Fitting a minibinder to the helices of YgiN

How does a small protein hold on to a surface that is only partly greasy? The site in question, on the bacterial quinol monooxygenase YgiN, is built from helices in which leucine, valine and alanine lie among amides and charged side chains. A binder must cover the nonpolar parts without leaving the polar ones stranded, away from water and without a partner.

The target's sequence: MSSSSQSLTAASAQGKKAQALNHGLLVTLDAKAGKQDQVATLLSNALNAAARESGTVTWYAYRITDTKFGIFDTFVDEHSRHAHLQGDIARALEQVGADVLDGAPQIQPISIVAAKI

The starting binder, 75 residues long: SLSFLKKEYEKDPLEAAFGAMFYIDELVEAEDPEDIEFAIRIFEKGLEYFRKKGGMEWEIKKAEKNLEKLRKKRQ

The predicted pose of the binder on its target:
């Protein structure tokens, strides 16, 4: 019963996945001059923490310019987004980010209008 | 796994600190002698950064606890 139901809903769940991806964050990070490679390294390491967050559906860390970086991530619900903001990545940005970032991360909650994964 | 960290951490306390903050389980669970020695070095180097930085008492206590576990594995 449950196994054939899961089989049939996998393709349907892909098409209906928007219900689980309504919540996101846009984060902007400005590296201190000369610390940009350390910011890239911080973000590369943070992927391991993001992968452990069951409520975090997607997580992308990216480079915009030599010193400007961003994170785009999506969550199953508001609770999961809030938990992410209290998690290991947020703590690392609070503690060690001050040594490599020029100012605080700019964090913008967003609503996801449409998604394809 | 640990090969990504080994490439990044040979000389820089801050980058070792990233490993000691984000790869705790992978480091502590090392069983191969070479990986155990590497994990010890990462926590030792990360502690160097945490102690110099200040305000990281939770990270210090956690790293010291994990170092104790790893050093017992070496026996």
């Amino acid at each position: 019963m449950s196994s054939s139901s899961q089989s049939l809903t996998a393709a349907s769940a892909q098409g209906k996945k928007a219900q689980a991806l309504n919540h996101g964050l846009l984060v902007t990070l400005d590296a201190k001059a000369g610390k940009q490679d350390q910011v890239a390294t911080l973000l590369s390491n943070a992927l391991n923490a993001a992968a452990r967050e069951s409520g975090t559906v997607t997580w992308y860390a990216y480079r915009i310019t030599d010193t400007k970086f961003g994170i785009f991530d999506t969550f199953v619900d508001e609770h999961s987004r809030h938990a992410h903001l209290q998690g290991d990545i947020a703590r690392a940005l609070e503690q060690v980010g001050a040594d490599v970032l020029d100012g605080a991360p700019q964090i913008q909650p967003i609503s996801i209008v449409a998604a394809k994964i | 796994s640990l090969s990504f960290l080994k490439k990044e951490y040979e000389k820089d306390p801050l980058e070792a600190a990233f490993g000691a903050m984000f790869y705790i389980d992978e480091l502590v669970e090392a069983e191969d002698p070479e990986d155990i020695e590497f994990a010890i070095r990462i926590f030792e180097k990360g502690l160097e950064y945490f102690r110099k930085k200040g305000g990281m008492e939770w990270e210090i206590k956690k790293a010291e606890k994990n170092l104790e576990k790893l050093r017992k594995k070496r026996q």

All structures and outcomes here were computed by prediction, and nothing was measured in a laboratory. Each variant was built from the running best and compared with it. Changes always belong to the binder, and the residues they touch belong to the target.

We begin with F18I, in the binder's second helix, where phenylalanine lay against the target's T41, L42, N45 and V96. The modelled interface deteriorated sharply. The binder could no longer be placed reliably, perhaps because, with these neighbours, the smaller branched side chain left too much of the ring's space empty.

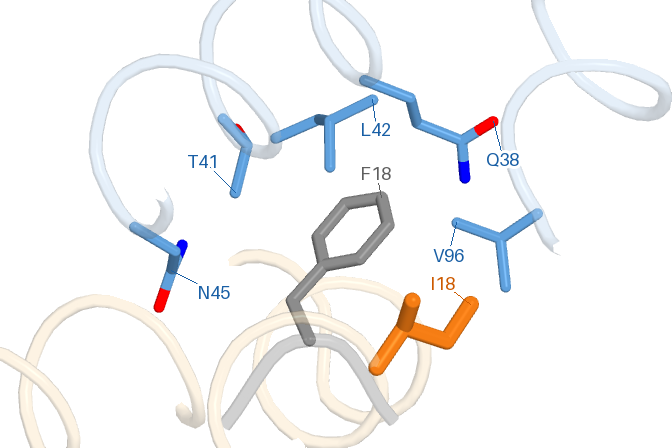
F18I laid onto the earlier pose near the target's Q38, T41, L42, N45 and V96, with the old side chain gray, the new one orange and target residues blue. Throughout, dashed lines are the polar contacts of just the one model drawn; the text counts only contacts that most of the models share.

The second variant combined Y9F, Y23F and E59Y. Y9, in the first helix, had hydrogen bonded to the target's N45; Y23, in the second, had rested on N45 and N48; and E59, in the fourth, had formed a salt bridge with R91. The combination was expected to reduce affinity. Its position on the target was uncertain, and no single change could be blamed.

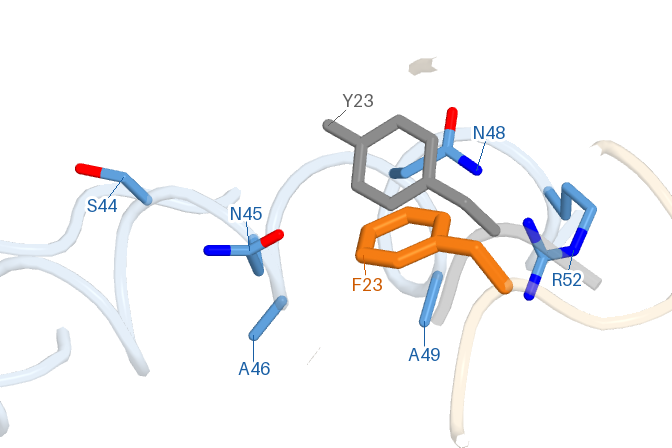
Y23F laid onto the earlier pose, beside the target's N45, N48 and R52.

Next came Y23F alone, removing only the hydroxyl from the ring that leaned on the target's N45 and N48. The modelled interface improved, and this became the running best. Phenylalanine kept the same partners. The hydroxyl had made no hydrogen bond to the target, so removing it may have spared the cost of drawing a polar group out of water.

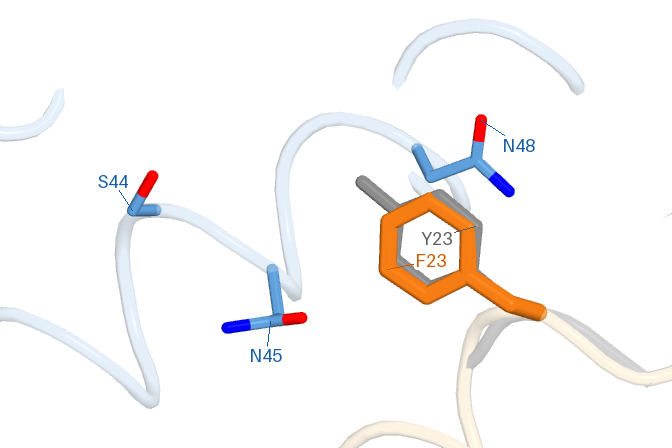
Y23F with the target's S44, N45 and N48.

E59Y was also tried alone, replacing the glutamate that lay along the target's R91 and paired with its charge. This was expected to reduce affinity greatly. No dependable binding position emerged. Tyrosine cannot form a salt bridge, and its bulk may have made the loss harder to absorb.

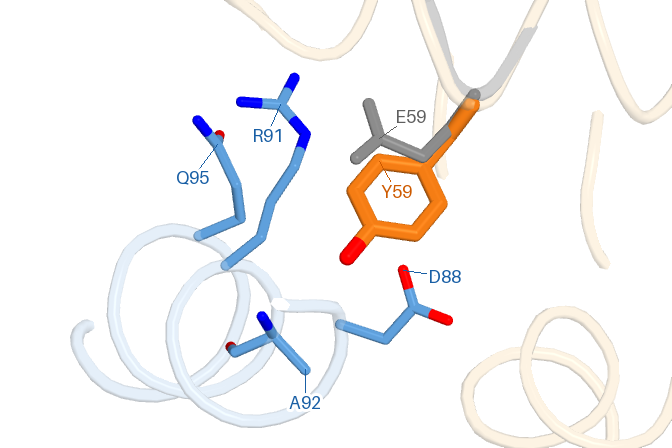
E59Y laid onto the earlier pose, near the target's D88, R91 and Q95.

The following variant carried F18Y, E26M and E59D. F18 had covered the patch around the target's L42, E26 in the second helix had hydrogen bonded to N48, and E59 had paired with R91. The modelled interface held roughly level, and the running best stayed. Yet the binder had moved: Y18 now met the target's L85, I107 and P109, M26 met E94, and D59 hydrogen bonded to H82. A tie in a different pose did not show that the original site tolerated these changes.

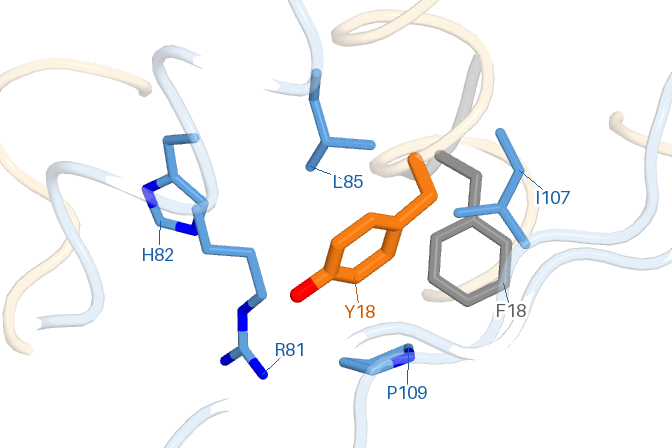
F18Y, with the old binder laid onto the new pose, near the target's L85, I107 and P109.

E15L, M21H and E26V all altered the second helix. E15 had touched the target's T41, M21 had lain over A92 and V96, and E26 had bonded to N48. Together they were expected to reduce affinity severely. The model found no convincing arrangement. A polar histidine on a nonpolar patch and the loss of a hydrogen bond were both plausible causes.

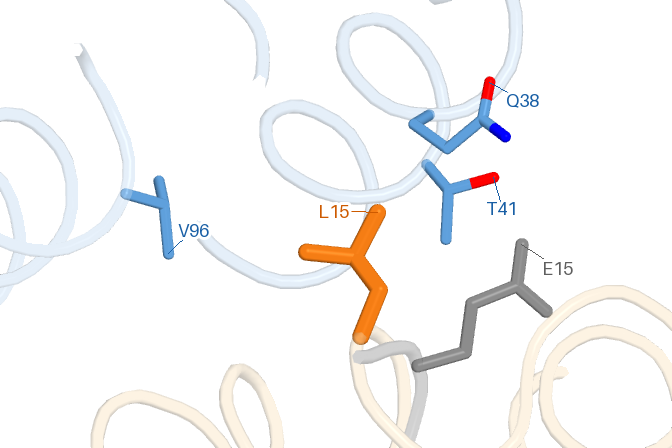
E15L with the target's Q38, T41 and V96.

F23L returned to the ring resting on the target's N45 and N48. The modelled interface deteriorated badly, with no trustworthy pose. Since both tyrosine and phenylalanine had sat here, a flat aromatic face probably suited those amides in a way that leucine could not imitate.

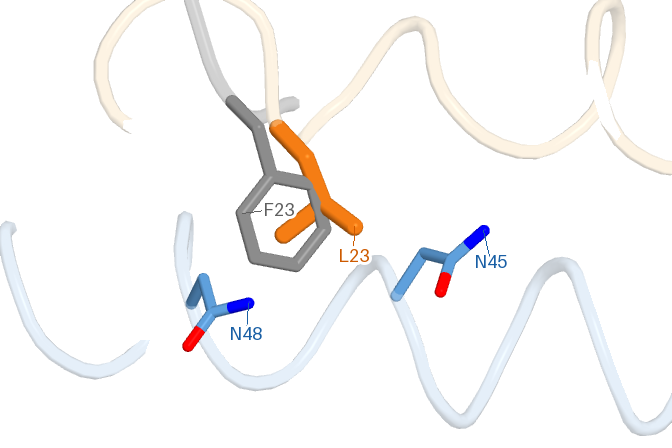
F23L beside the target's N45 and N48.

Then came F18T, F22N and G55Q. Next to F18 and its patch, F22 in the second helix had spread across the target's L42, N45, A46, A49, I89 and A92, with backbone-mediated hydrogen bonds to N48 and R52. G55, in a loop, had only grazed R91 and Q95. This set was expected to reduce affinity drastically. The docking became uncertain, plausibly because small polar groups had replaced the central rings, although the loop change could have contributed.

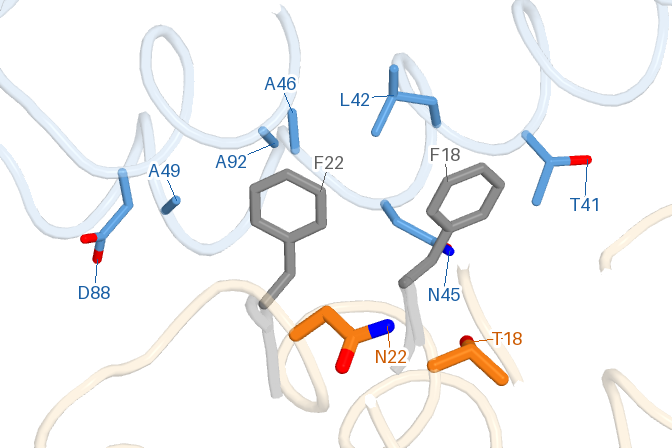
F22N and F18T with the target's T41, L42, N45, A46, A49, D88 and A92.

G55L changed only that loop glycine, which had brushed the target's R91 and Q95. The modelled interface deteriorated steeply. No reliable complex was predicted, and such slight contacts did not explain why. Glycine can adopt backbone angles that other residues resist, so the loop may have needed it for its shape.

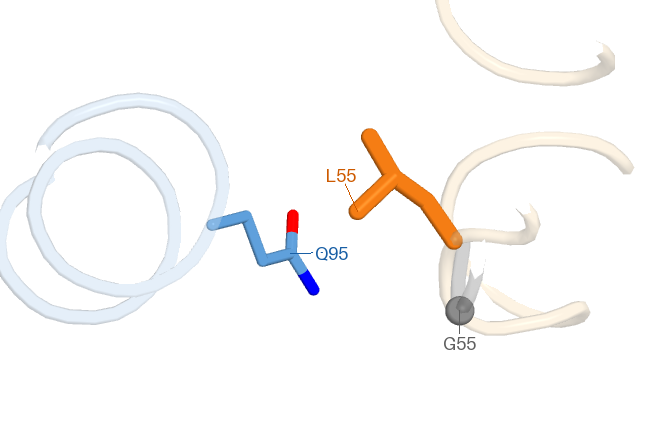
G55L beside the target's Q95.

Another variant joined F18I and F23N with K53R. The rings had covered the target's surface around L42, N45 and N48, while K53, in the third helix, had formed a salt bridge with D99 and a hydrogen bond to the backbone of Q95. It was expected to reduce affinity by a wide margin. The binder had no settled position. Arginine preserved the charge, so the lost rings were the likelier cause, though this was not isolated.

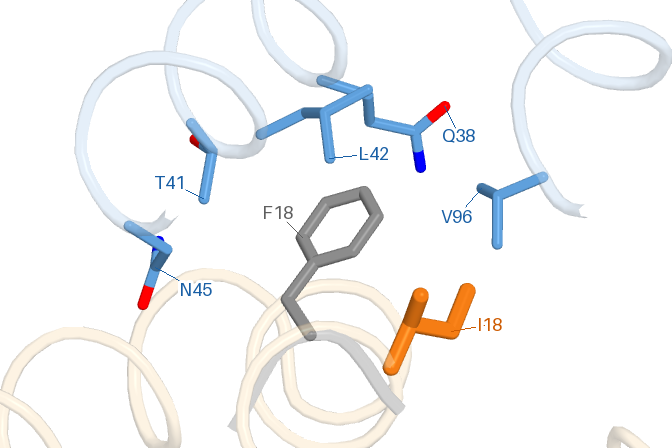
F18I laid onto the earlier pose, with the target's T41, L42, N45 and V96.

With K53F, the lysine that linked the target's D99 and the backbone of Q95 became a ring. The modelled interface deteriorated heavily, leaving the pose in doubt. Phenylalanine offers neither a charge nor a hydrogen bond donor, which probably made it a poor neighbour for those oxygens.

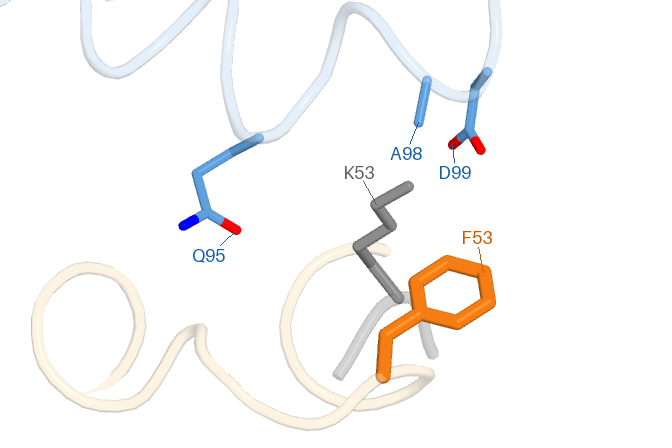
K53F laid onto the earlier pose, near the target's Q95, A98 and D99.

Y9R, F18I and E59G came next. In the running best, Y9 had no consistent target partner, F18 covered its usual patch, and E59 paired with the target's R91. The variant was expected to reduce affinity, but it remained at the site. R9 hydrogen bonded to N45, I18 touched L42 and N45, and G59 merely skimmed Q95. The binder's K62 gained a salt bridge to the target's D88, while K53 lost its bond to Q95. Apparently the gains did not cover the losses, though docking had survived without F18 or E59.

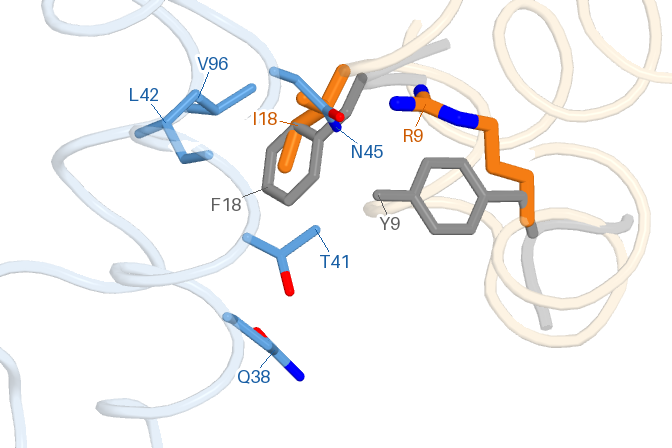
F18I and Y9R with the target's Q38, T41, L42, N45 and V96.

E26D, Y49L and G54V followed. E26 had bonded to the target's N48; Y49, in the third helix, had rested on V96 and hydrogen bonded to D99; and G54, in the loop, had lightly touched Q95. The modelled interface deteriorated greatly. No placement was credible. A shortened acid, a missing hydroxyl or a stiffened loop could each have been responsible.

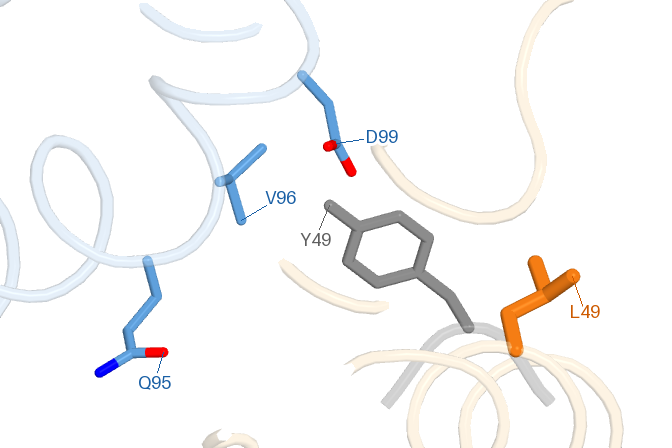
Y49L laid onto the earlier pose, near the target's Q95, V96 and D99.

E15Y replaced a second-helix glutamate whose only partner had been the target's T41. It was expected to enhance affinity greatly, and it became the running best, alongside F23. Tyrosine kept T41 and extended to Q38. Its ring probably covered more surface, and removing a negative charge near the target's D37 may also have helped.

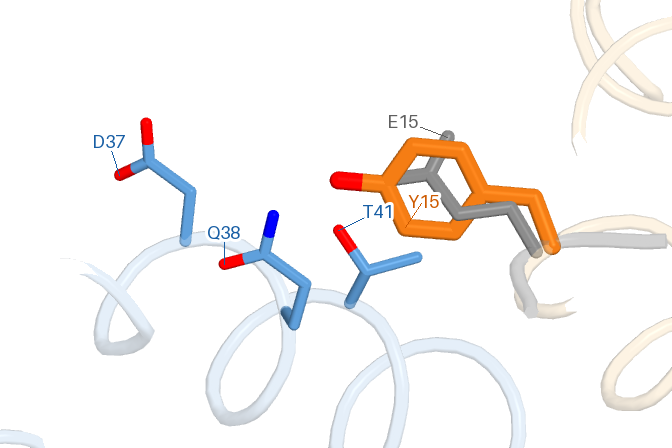
E15Y with the target's D37, Q38 and T41.

On that background came Y9H, L14I and F18I. Y9 now touched and hydrogen bonded to the target's N45, L14 in the second helix met Q38, and F18 still lay on T41, L42, N45 and V96. The modelled interface improved, and all three changes were carried forward. H9 kept the bond to N45, I14 reached V100 as well as Q38, and I18 met L42, N45 and V96. Elsewhere, the binder's Y49 settled against D99, K53 against Q95, and the backbone of G55 bonded to R91.

So the same F18I that had been so costly alone was now accommodated. Perhaps Y15, covering T41, and the new neighbours made the ring dispensable, but none of the three changes could claim the gain individually.

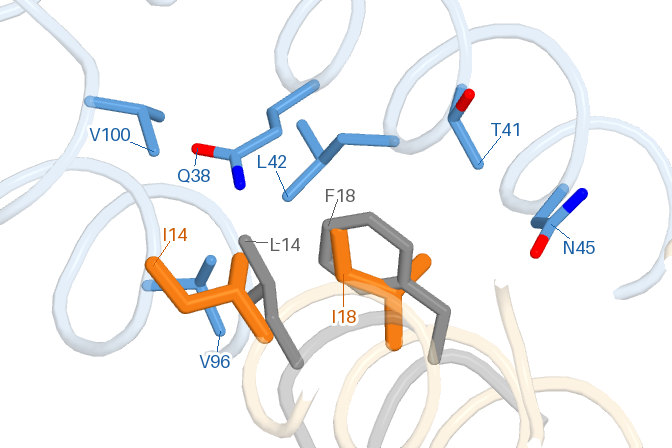
F18I and L14I with the target's Q38, T41, L42, N45, V96 and V100.

H9L, I14L and Y15L put leucines where H9 had bonded to the target's N45, I14 had met Q38 and V100, and Y15 had spanned D37, Q38 and T41. They were expected to reduce affinity. L14 added V96, but L9 scarcely reached T41 and N45, and L15 kept only T41. The lost hydrogen bond and reduced coverage likely outweighed that addition.

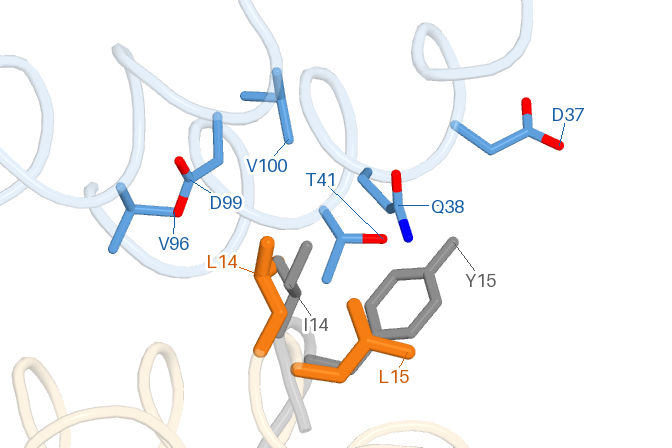
I14L and Y15L with the target's D37, Q38, T41, V96 and V100.

H9N exchanged the histidine bonded to the target's N45 for another polar side chain. The modelled interface deteriorated sharply. N9 found no lasting partner, I18 lost V96, and Y49 no longer rested against D99. New contacts from the binder's F4, D12 and I14 to the target's T41, K35 and V96, respectively, did not compensate. Asparagine was probably too short to reach N45, as tyrosine, arginine and histidine had done.

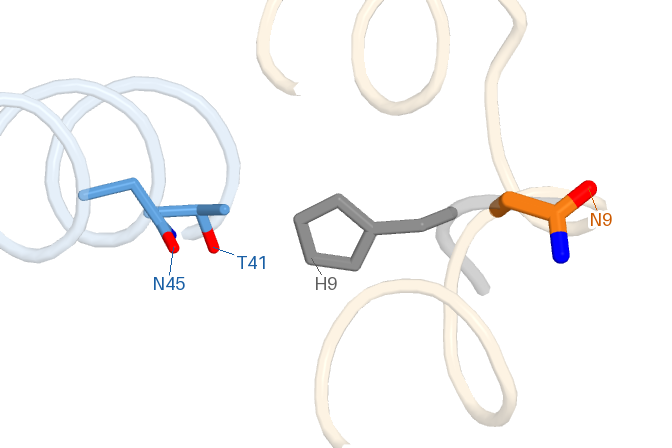
H9N near the target's T41 and N45.

I14L, K53R and M56S altered the isoleucine touching the target's Q38 and V100, the lysine holding Q95 and D99, and a loop methionine lying on Q95. This was expected to reduce affinity strongly. L14 traded V100 for V96. R53 kept the salt bridge and hydrogen bond but no longer lay against Q95, which S56 hardly reached. The binder's F22 also slipped from D88, Y49 loosened from D99, and G55 lost its bond to R91, although E59 gained contact with Q95. Keeping the charge apparently was not enough when the surrounding fit slackened.

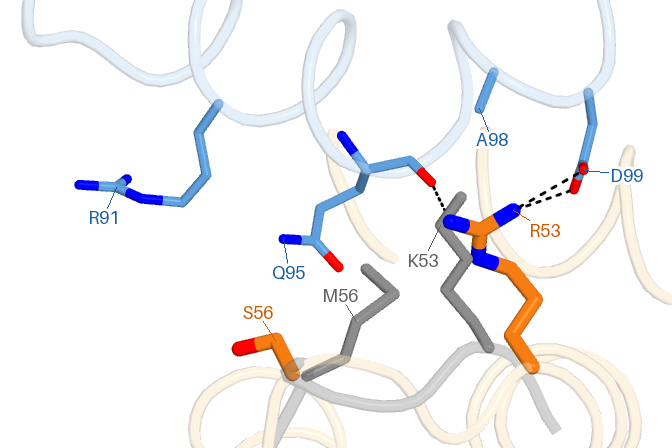
K53R and M56S with the target's R91, Q95, A98 and D99.

The best design overall therefore carried Y9H, L14I, E15Y, F18I and Y23F. Its interface was confidently modelled, and it was expected to have much greater affinity than the start.

Its sequence: SLSFLKKEHEKDPIYAAIGAMFFIDELVEAEDPEDIEFAIRIFEKGLEYFRKKGGMEWEIKKAEKNLEKLRKKRQ

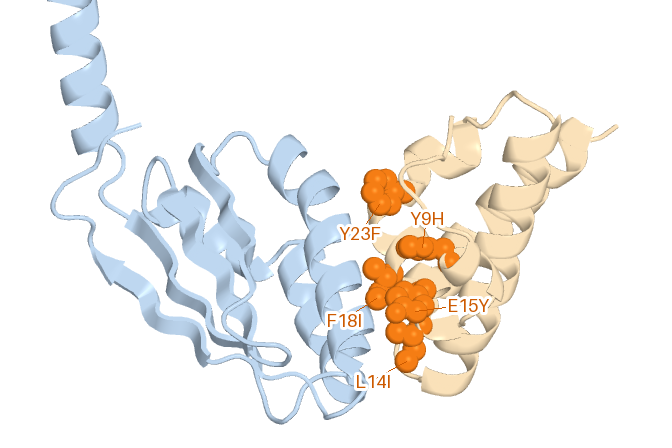
The final complex, with the target pale blue, the binder pale orange and side chains that differ from the start as orange spheres.

What, then, did this target want? The predictions favored a broad nonpolar face on the binder's second helix, with tyrosine at 15 over the target's D37, Q38 and T41, and phenylalanine at 23 against N45 and N48. F22 and M21 covered the area around A92, though neither was varied alone. Isoleucines at 14 and 18 served the patch of L42, V96 and V100, but I18 was favored only in company with H9, I14 and Y15.

Around that face, the predictions favored a hydrogen bonding side chain at 9 long enough to reach the target's N45, lysine at 53 for D99 and Q95, glycine at 55, and glutamate at 59 for R91. E26, Y49 and M56 added contacts to N48, D99 and Q95, with their individual worth untested. The things to avoid were leucine at 23 or 55, asparagine at 9, rings in place of the charges at 53 and 59, and judging a side chain without its neighbours.